# Mutating a nanobody against a DsrE family protein

The starting design is a nanobody that sits across strands and helices of its target, a DsrE family protein from Candidatus Manganitrophaceae bacterium. All structures and binding effects here are computed, and none has been measured.

Target sequence: MKIGILMSTGPEHQNGHTVFALTEAFLATSHEVHLFLMDDGIFHIVKKNKIGIVAKLEKLLSKQMCVSICTQSAEKRGISESETLSGVQWLSQHTLARIVADSDRFLSFGT

Starting nanobody: QVQLQESGGGLVQAGGSLRLSCAVSGSGIIVLYAGWYRQAPGKQREFVASILNNGWILYRDSVKGRFTISRDNAKNTVYLQMNSLKPEDTAVYYCNADIRYESEPGKRYDYWGQGTQVTVSS

Computed backbone of the complex, before any changes:
């Protein structure tokens, strides 16, 4: 089953811990996970955030796990591709909306 | 300047196969996302399959195991191999792409093709 997860909150919010725990559980049960980051959620993949959250995200990148971000959210926050983890997919908000709509299940984590 | 050209549609008997192609023309582009959508007369456009540039693929449940999406990055072309076709697959098939220009790394652009007719007769 392909599960979409949207997170719009940054690294210091409790949602980060919940999302990583759910992602690990879904992958362990042979689901595929697509994590979508928008708004402050994009800060989860900024390289210079070398706290455990960044390291955990890198460990989850695999063929069963895809991470995408809203390019507009990063542009508004002055974050360039060179400042983020490699392997993350930078997509338009229209494409994110389509992928979210076309996931088998969808979970959203905001403020 | 970017154009999406679908091809490979046509008339086929039930149980047959077709291969759709979507050629994305333009210089200095990277195709980040490509998808196939379809619209039957009197119905809303619906998702069929999509592929990201990293190989992440989604399928509509009704086409899983029958349709295969793939891409050729050297040709900037996206394919939809449609096997075991059924009359309910009859529709106009549209290619969609989300692209990046190499000269504008912070910008993303959404394009649609004109569509190609697929007709599956019983």

Numbering is sequential along each chain, and residues belong to the nanobody unless assigned to the target.

CDR2 lies on the target's strands, with W56 against target E32, V33, H34 and C66. Y33 in CDR1 and Y37 and F47 in the framework cover a helix bearing target T95, R98, I99 and D102. In CDR3, D98 hydrogen-bonds to target S92 and T95, R100 and R108 pair with target E81, and D110 pairs with target R98. This is the initial working design.

## Y33N and D98S

Predicted binding is weaker. Asparagine lacks the ring that Y33 lays on target T95 and I99, and serine may be too short for the hydrogen bonds D98 makes to target S92 and T95. The mutant has no reliable pose, so either loss could be responsible.

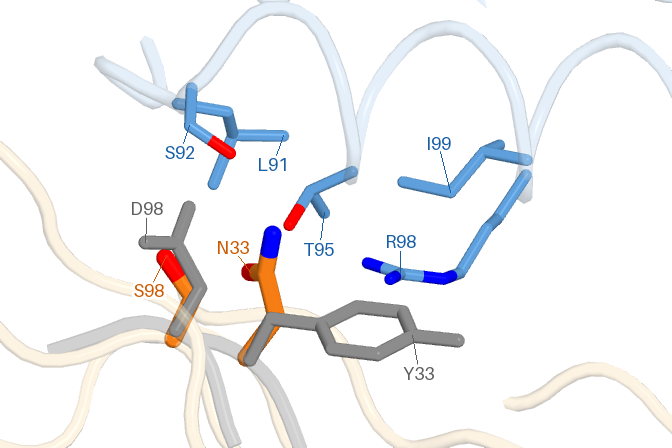
Y33N and D98S laid onto the earlier pose, with old side chains gray, new ones orange and target residues, including S92, T95 and I99, blue. In every panel, a dashed line is a polar contact in that particular model; only those that persist from model to model count as bonds in the text.

## Y33D and G106Y

This pair is expected to hurt badly. A short acid replaces the ring on target T95 and I99, while tyrosine adds bulk where G106 grazes target T71 and E75. The new contacts are uncertain and the two effects cannot be separated.

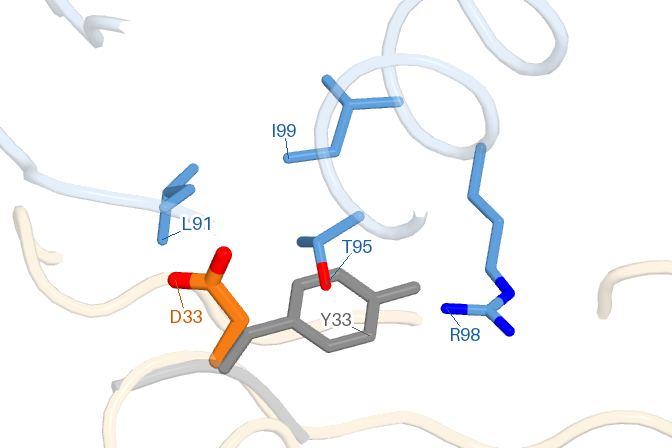
Y33D laid onto the earlier pose beside target T95, R98 and I99.

## L52F and N53F

The mutant is far inferior by the score. L52 rests on target Q89 and L91, and N53 only brushes target Q89. Two adjacent rings may crowd this surface, though no dependable pose confirms it.

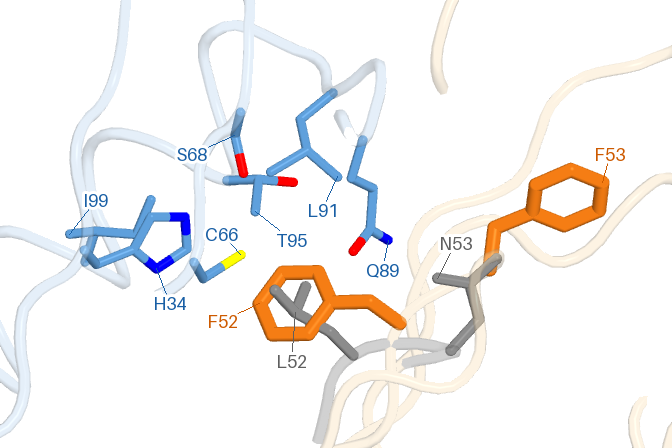
L52F and N53F near target H34, Q89 and L91.

## N54Q and N96D

Predicted binding is much weaker. Glutamine lengthens the amide lying on target Q89. Aspartate at 96 might seem a good partner for nearby target R98, but the complex cannot be placed reliably, and the contacts leave the loss unexplained.

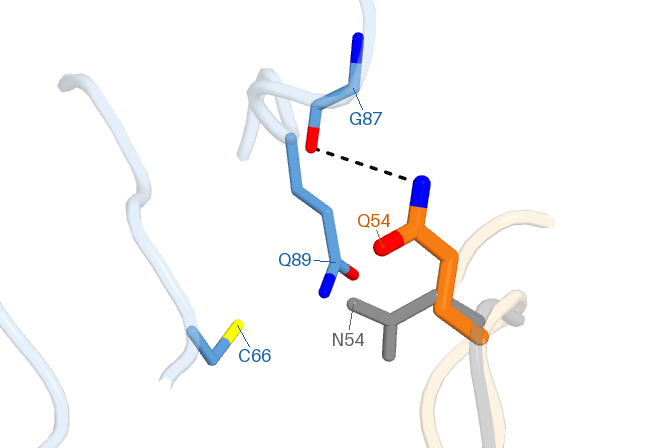
N54Q with target C66, G87 and Q89.

## D98E

This mutation is expected to help greatly, and it enters the working design. Glutamate keeps the hydrogen bonds to target T95 and to the backbone and side chain of target S92, and now also presses against that serine. The extra methylene probably lets the acid reach its partners more comfortably. Elsewhere, N96 gains a hydrogen bond to target R98, while L52 eases off target L91 and R108 off target T71.

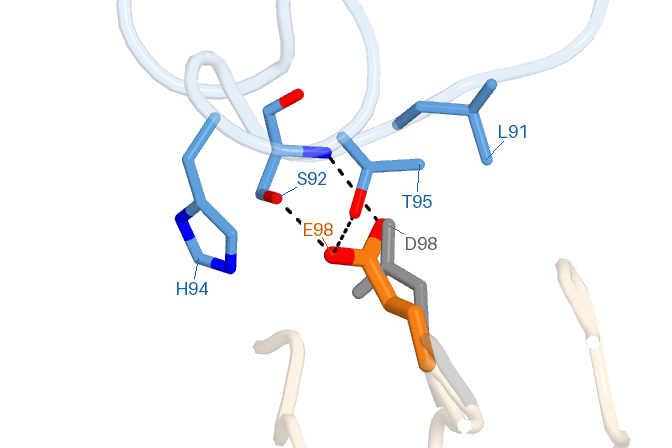
D98E beside target S92, H94 and T95.

## N96H and R108Y

Against the new working design, this mutant is far inferior by the score. R108 forms a salt bridge with target E81 and a hydrogen bond to the backbone of target W90, and tyrosine cannot supply its charge. Histidine may also disturb the bond from N96 to target R98. Without a trustworthy pose, both remain suspects.

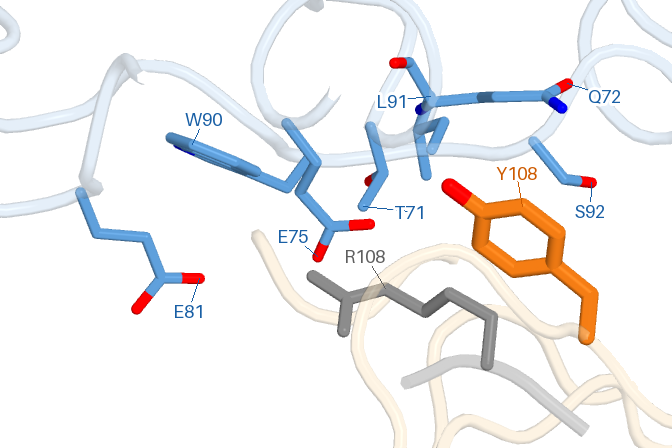
R108Y among target E81, W90 and S92.

## L52M

Predicted binding becomes much weaker. In the working design, L52 makes only glancing contacts, including target H34, L91 and I99, and the mutant has no settled pose. Such light contacts do not explain the loss, though leucine's branched shape may suit the space or support CDR2.

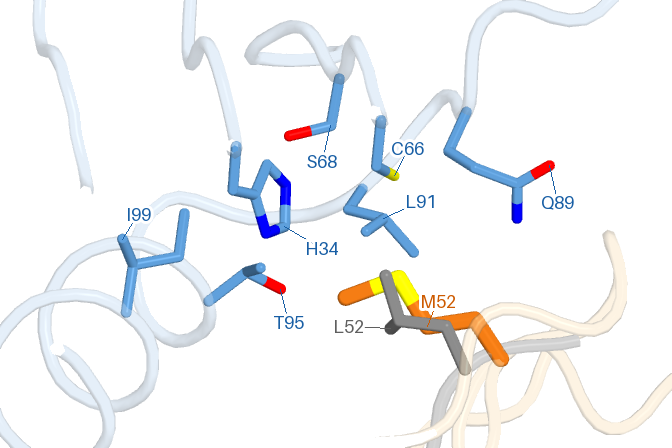
L52M facing target H34, S68, L91 and I99.

## N54Y

Tyrosine here is expected to hurt considerably. N54 lies against target Q89, and replacing it leaves the binding arrangement unresolved. The ring may be too large, or the CDR2 turn may depend on asparagine.

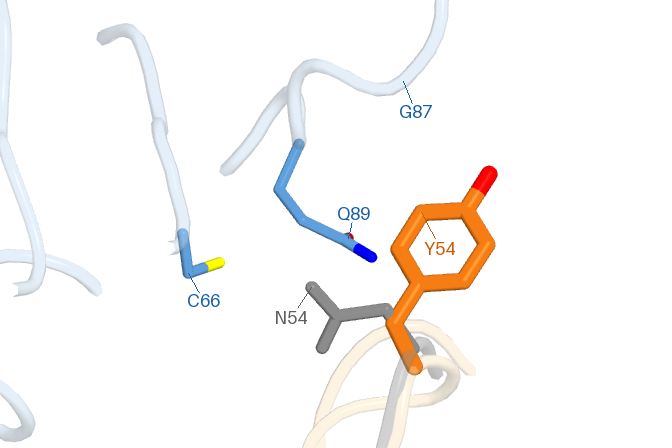
N54Y near target C66, G87 and Q89.

## W56T

By the score, threonine is far inferior. W56 spreads over target K2, E32 to H34 and Q64 to C66, and hydrogen-bonds to target H34. No credible pose emerges for the mutant, plausibly because a small side chain cannot cover so broad a patch.

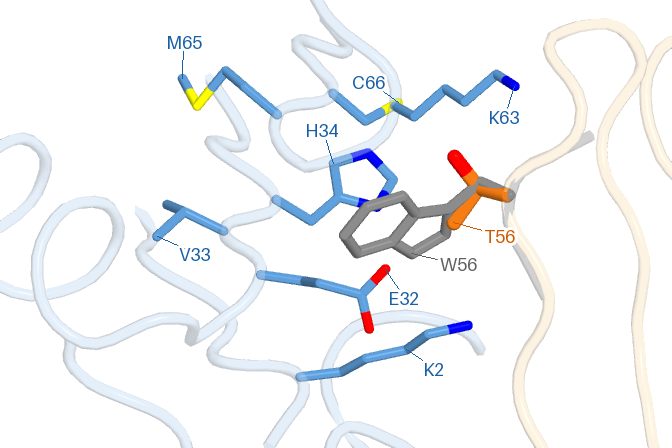
W56T laid onto the earlier pose by target E32, H34 and C66.

## D110Y

The mutant's predicted binding is weaker. D110 touches target H94 and forms a salt bridge with target R98. Tyrosine contacts both and hydrogen-bonds to the arginine, but the charge pair disappears, as does the bond from N96 to target R98. A neutral ring seems a poor substitute for an acid here.

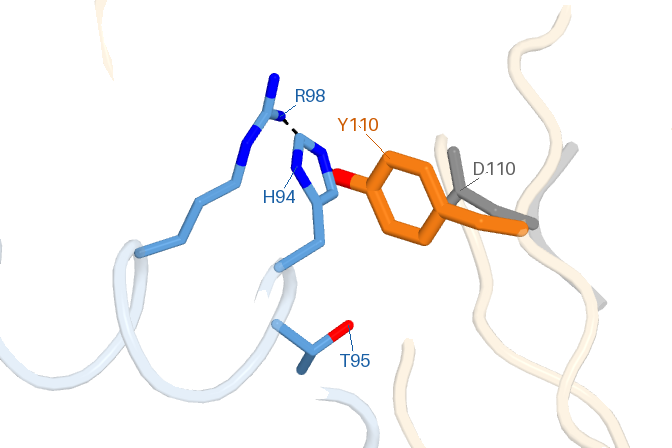
D110Y beside target H94, T95 and R98.

## Y33E and N54D

Together these are expected to hurt severely. Acids replace both the ring on target T95 and I99 and the neutral amide on target Q89. Their contacts cannot be assigned, and this mutant alone does not tell which is costly.

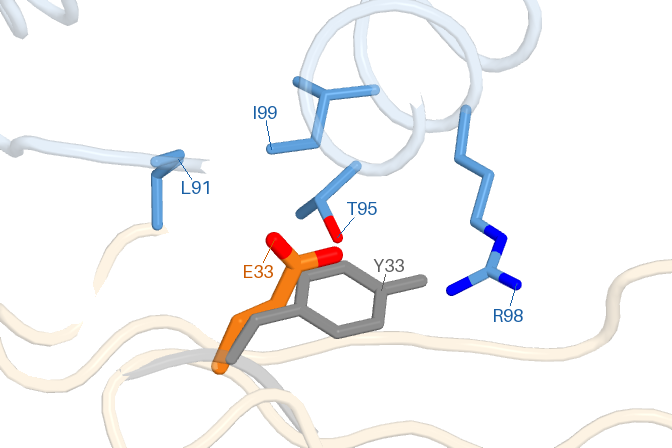
Y33E laid onto the earlier pose near target T95, R98 and I99.

## G106F

Predicted binding is stronger, so G106F joins D98E in the working design. Glycine only skims target T71, whereas phenylalanine lies against target A74, E75 and W90. R108 also regains its contact with target T71. The ring likely helps by covering surface that glycine leaves open.

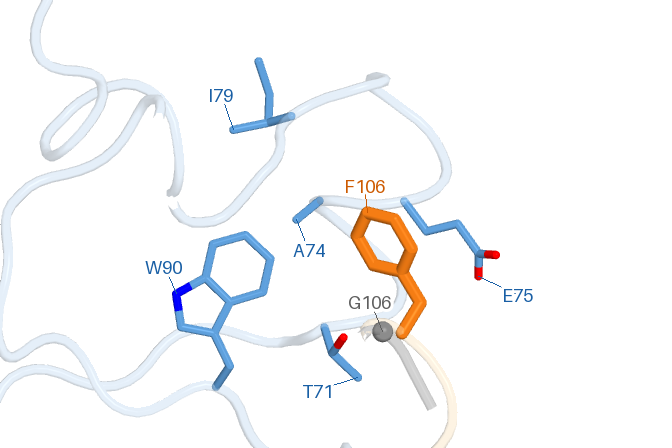
G106F with target T71, A74, E75 and W90.

## L52D and I57Q

This combination is far inferior by the score. L52 now contacts target I99, and burying a charge there is probably costly. I57 bonds to target K2 through its backbone, which glutamine could in principle preserve, but the pose is too uncertain to clear either mutation.

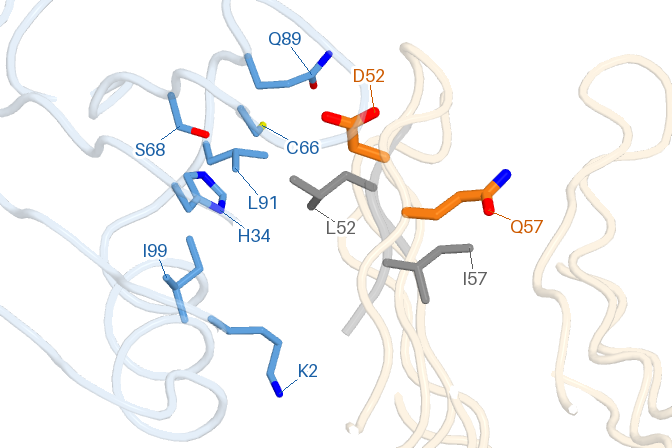
L52D and I57Q near target K2, L91 and I99.

## L32N and N54T

Much weaker binding is predicted. L32 lightly touches target W90 and L91, nonpolar neighbors that may suit asparagine poorly, and threonine puts a branched side chain where N54 meets target Q89. The mutant yields no firm pose, like every other that alters N54.

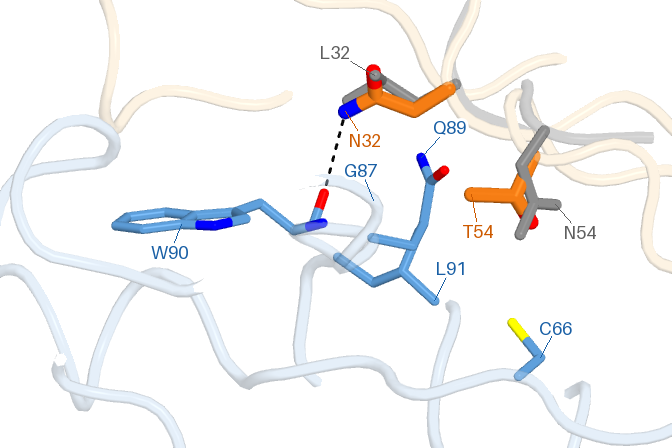
N54T and L32N with target Q89, W90 and L91.

## L58M

Predicted binding is essentially unchanged, and the working design keeps leucine. Methionine retains the contact with target K2 and trades target I99 for target D102 and S103, apparently an even exchange.

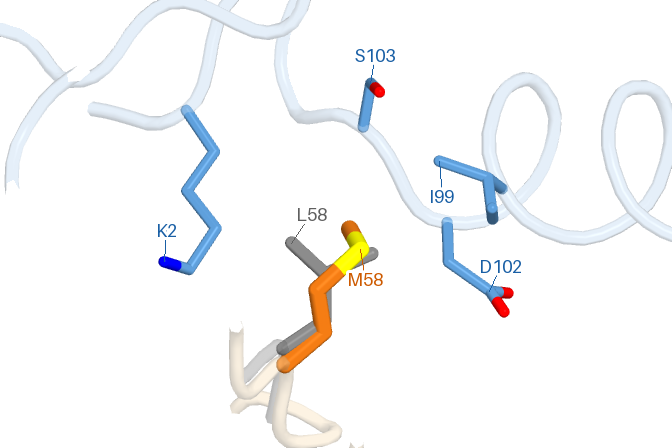
L58M among target K2, I99, D102 and S103.

## Y33E and R100K

The mutant is far superior by the score, and both mutations enter the working design. E33 exchanges the ring's packing on target T95 and I99 for a hydrogen bond to target T95 and a salt bridge with target R98. K100 pairs with target E81, whereas R100 by this stage has no steady partner.

Around them, Y37 hydrogen-bonds to target R98, F47 shifts from target D102 onto that arginine, and L32 settles on target L91. L58 loses its packing on target K2, and E98 its packing on target S92.

Better charge pairing is a likely explanation, though neither mutation is tested alone. The earlier loss with Y33E may therefore reflect N54D, or the absence of K100 and F106.

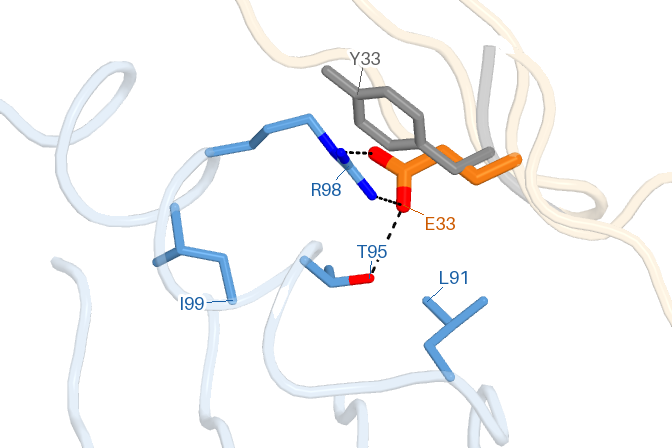
Y33E beside target L91, T95, R98 and I99.

## E33Y and F106R

These mutations are expected to hurt greatly, and neither is kept. Tyrosine returns to target T95 and I99, giving up the salt bridge with target R98, and the surrounding contact changes just described reverse. Arginine only grazes target T71 and E75, where F106 covers both along with target W90. Both losses plausibly contribute.

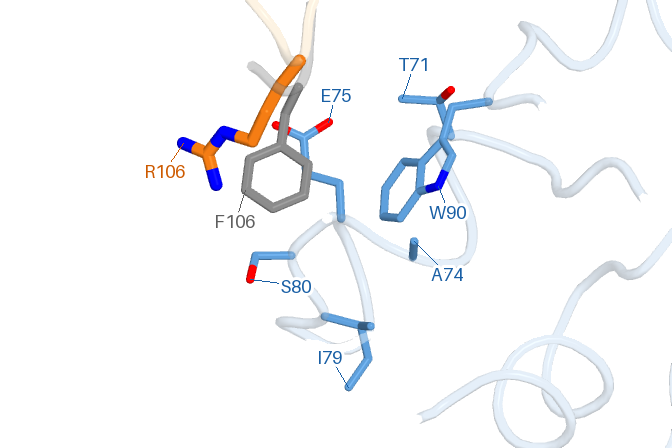
F106R near target T71, E75 and W90.

## The resulting design

The best design carries Y33E, D98E, R100K and G106F. Its predicted binding is much stronger than that of the starting design, and its interface is modelled with confidence.

Final nanobody: QVQLQESGGGLVQAGGSLRLSCAVSGSGIIVLEAGWYRQAPGKQREFVASILNNGWILYRDSVKGRFTISRDNAKNTVYLQMNSLKPEDTAVYYCNAEIKYESEPFKRYDYWGQGTQVTVSS

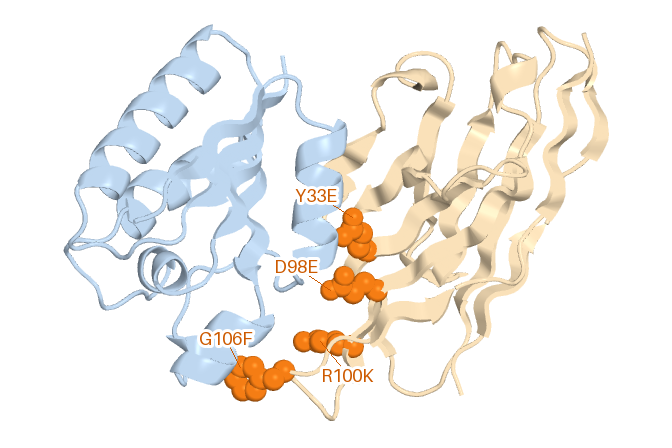
The whole final complex, with the target pale blue, the nanobody pale orange and side chains that differ from the start as orange spheres.

## What this target wants from a binder

The predictions favor acids around target S92, T95 and R98. Glutamates at nanobody positions 33 and 98 both pair with that arginine in the final model, and aspartate is preferred to tyrosine at 110. Target E81 is met by the positive charges of K100 and R108.

They also favor aromatic rings on two patches: W56 over the strands around target H34 and C66, and F106 against target E75 and W90. CDR2 fares best with leucine at 52 and asparagine at 54, while 58 accepts leucine or methionine.

The clearest things to avoid are shrinking W56, swapping L52 even for methionine, and placing tyrosine at 54 or 110. Removing the charge of R108 or putting a charge at 106 also looks unfavorable, although that evidence comes only from paired mutations.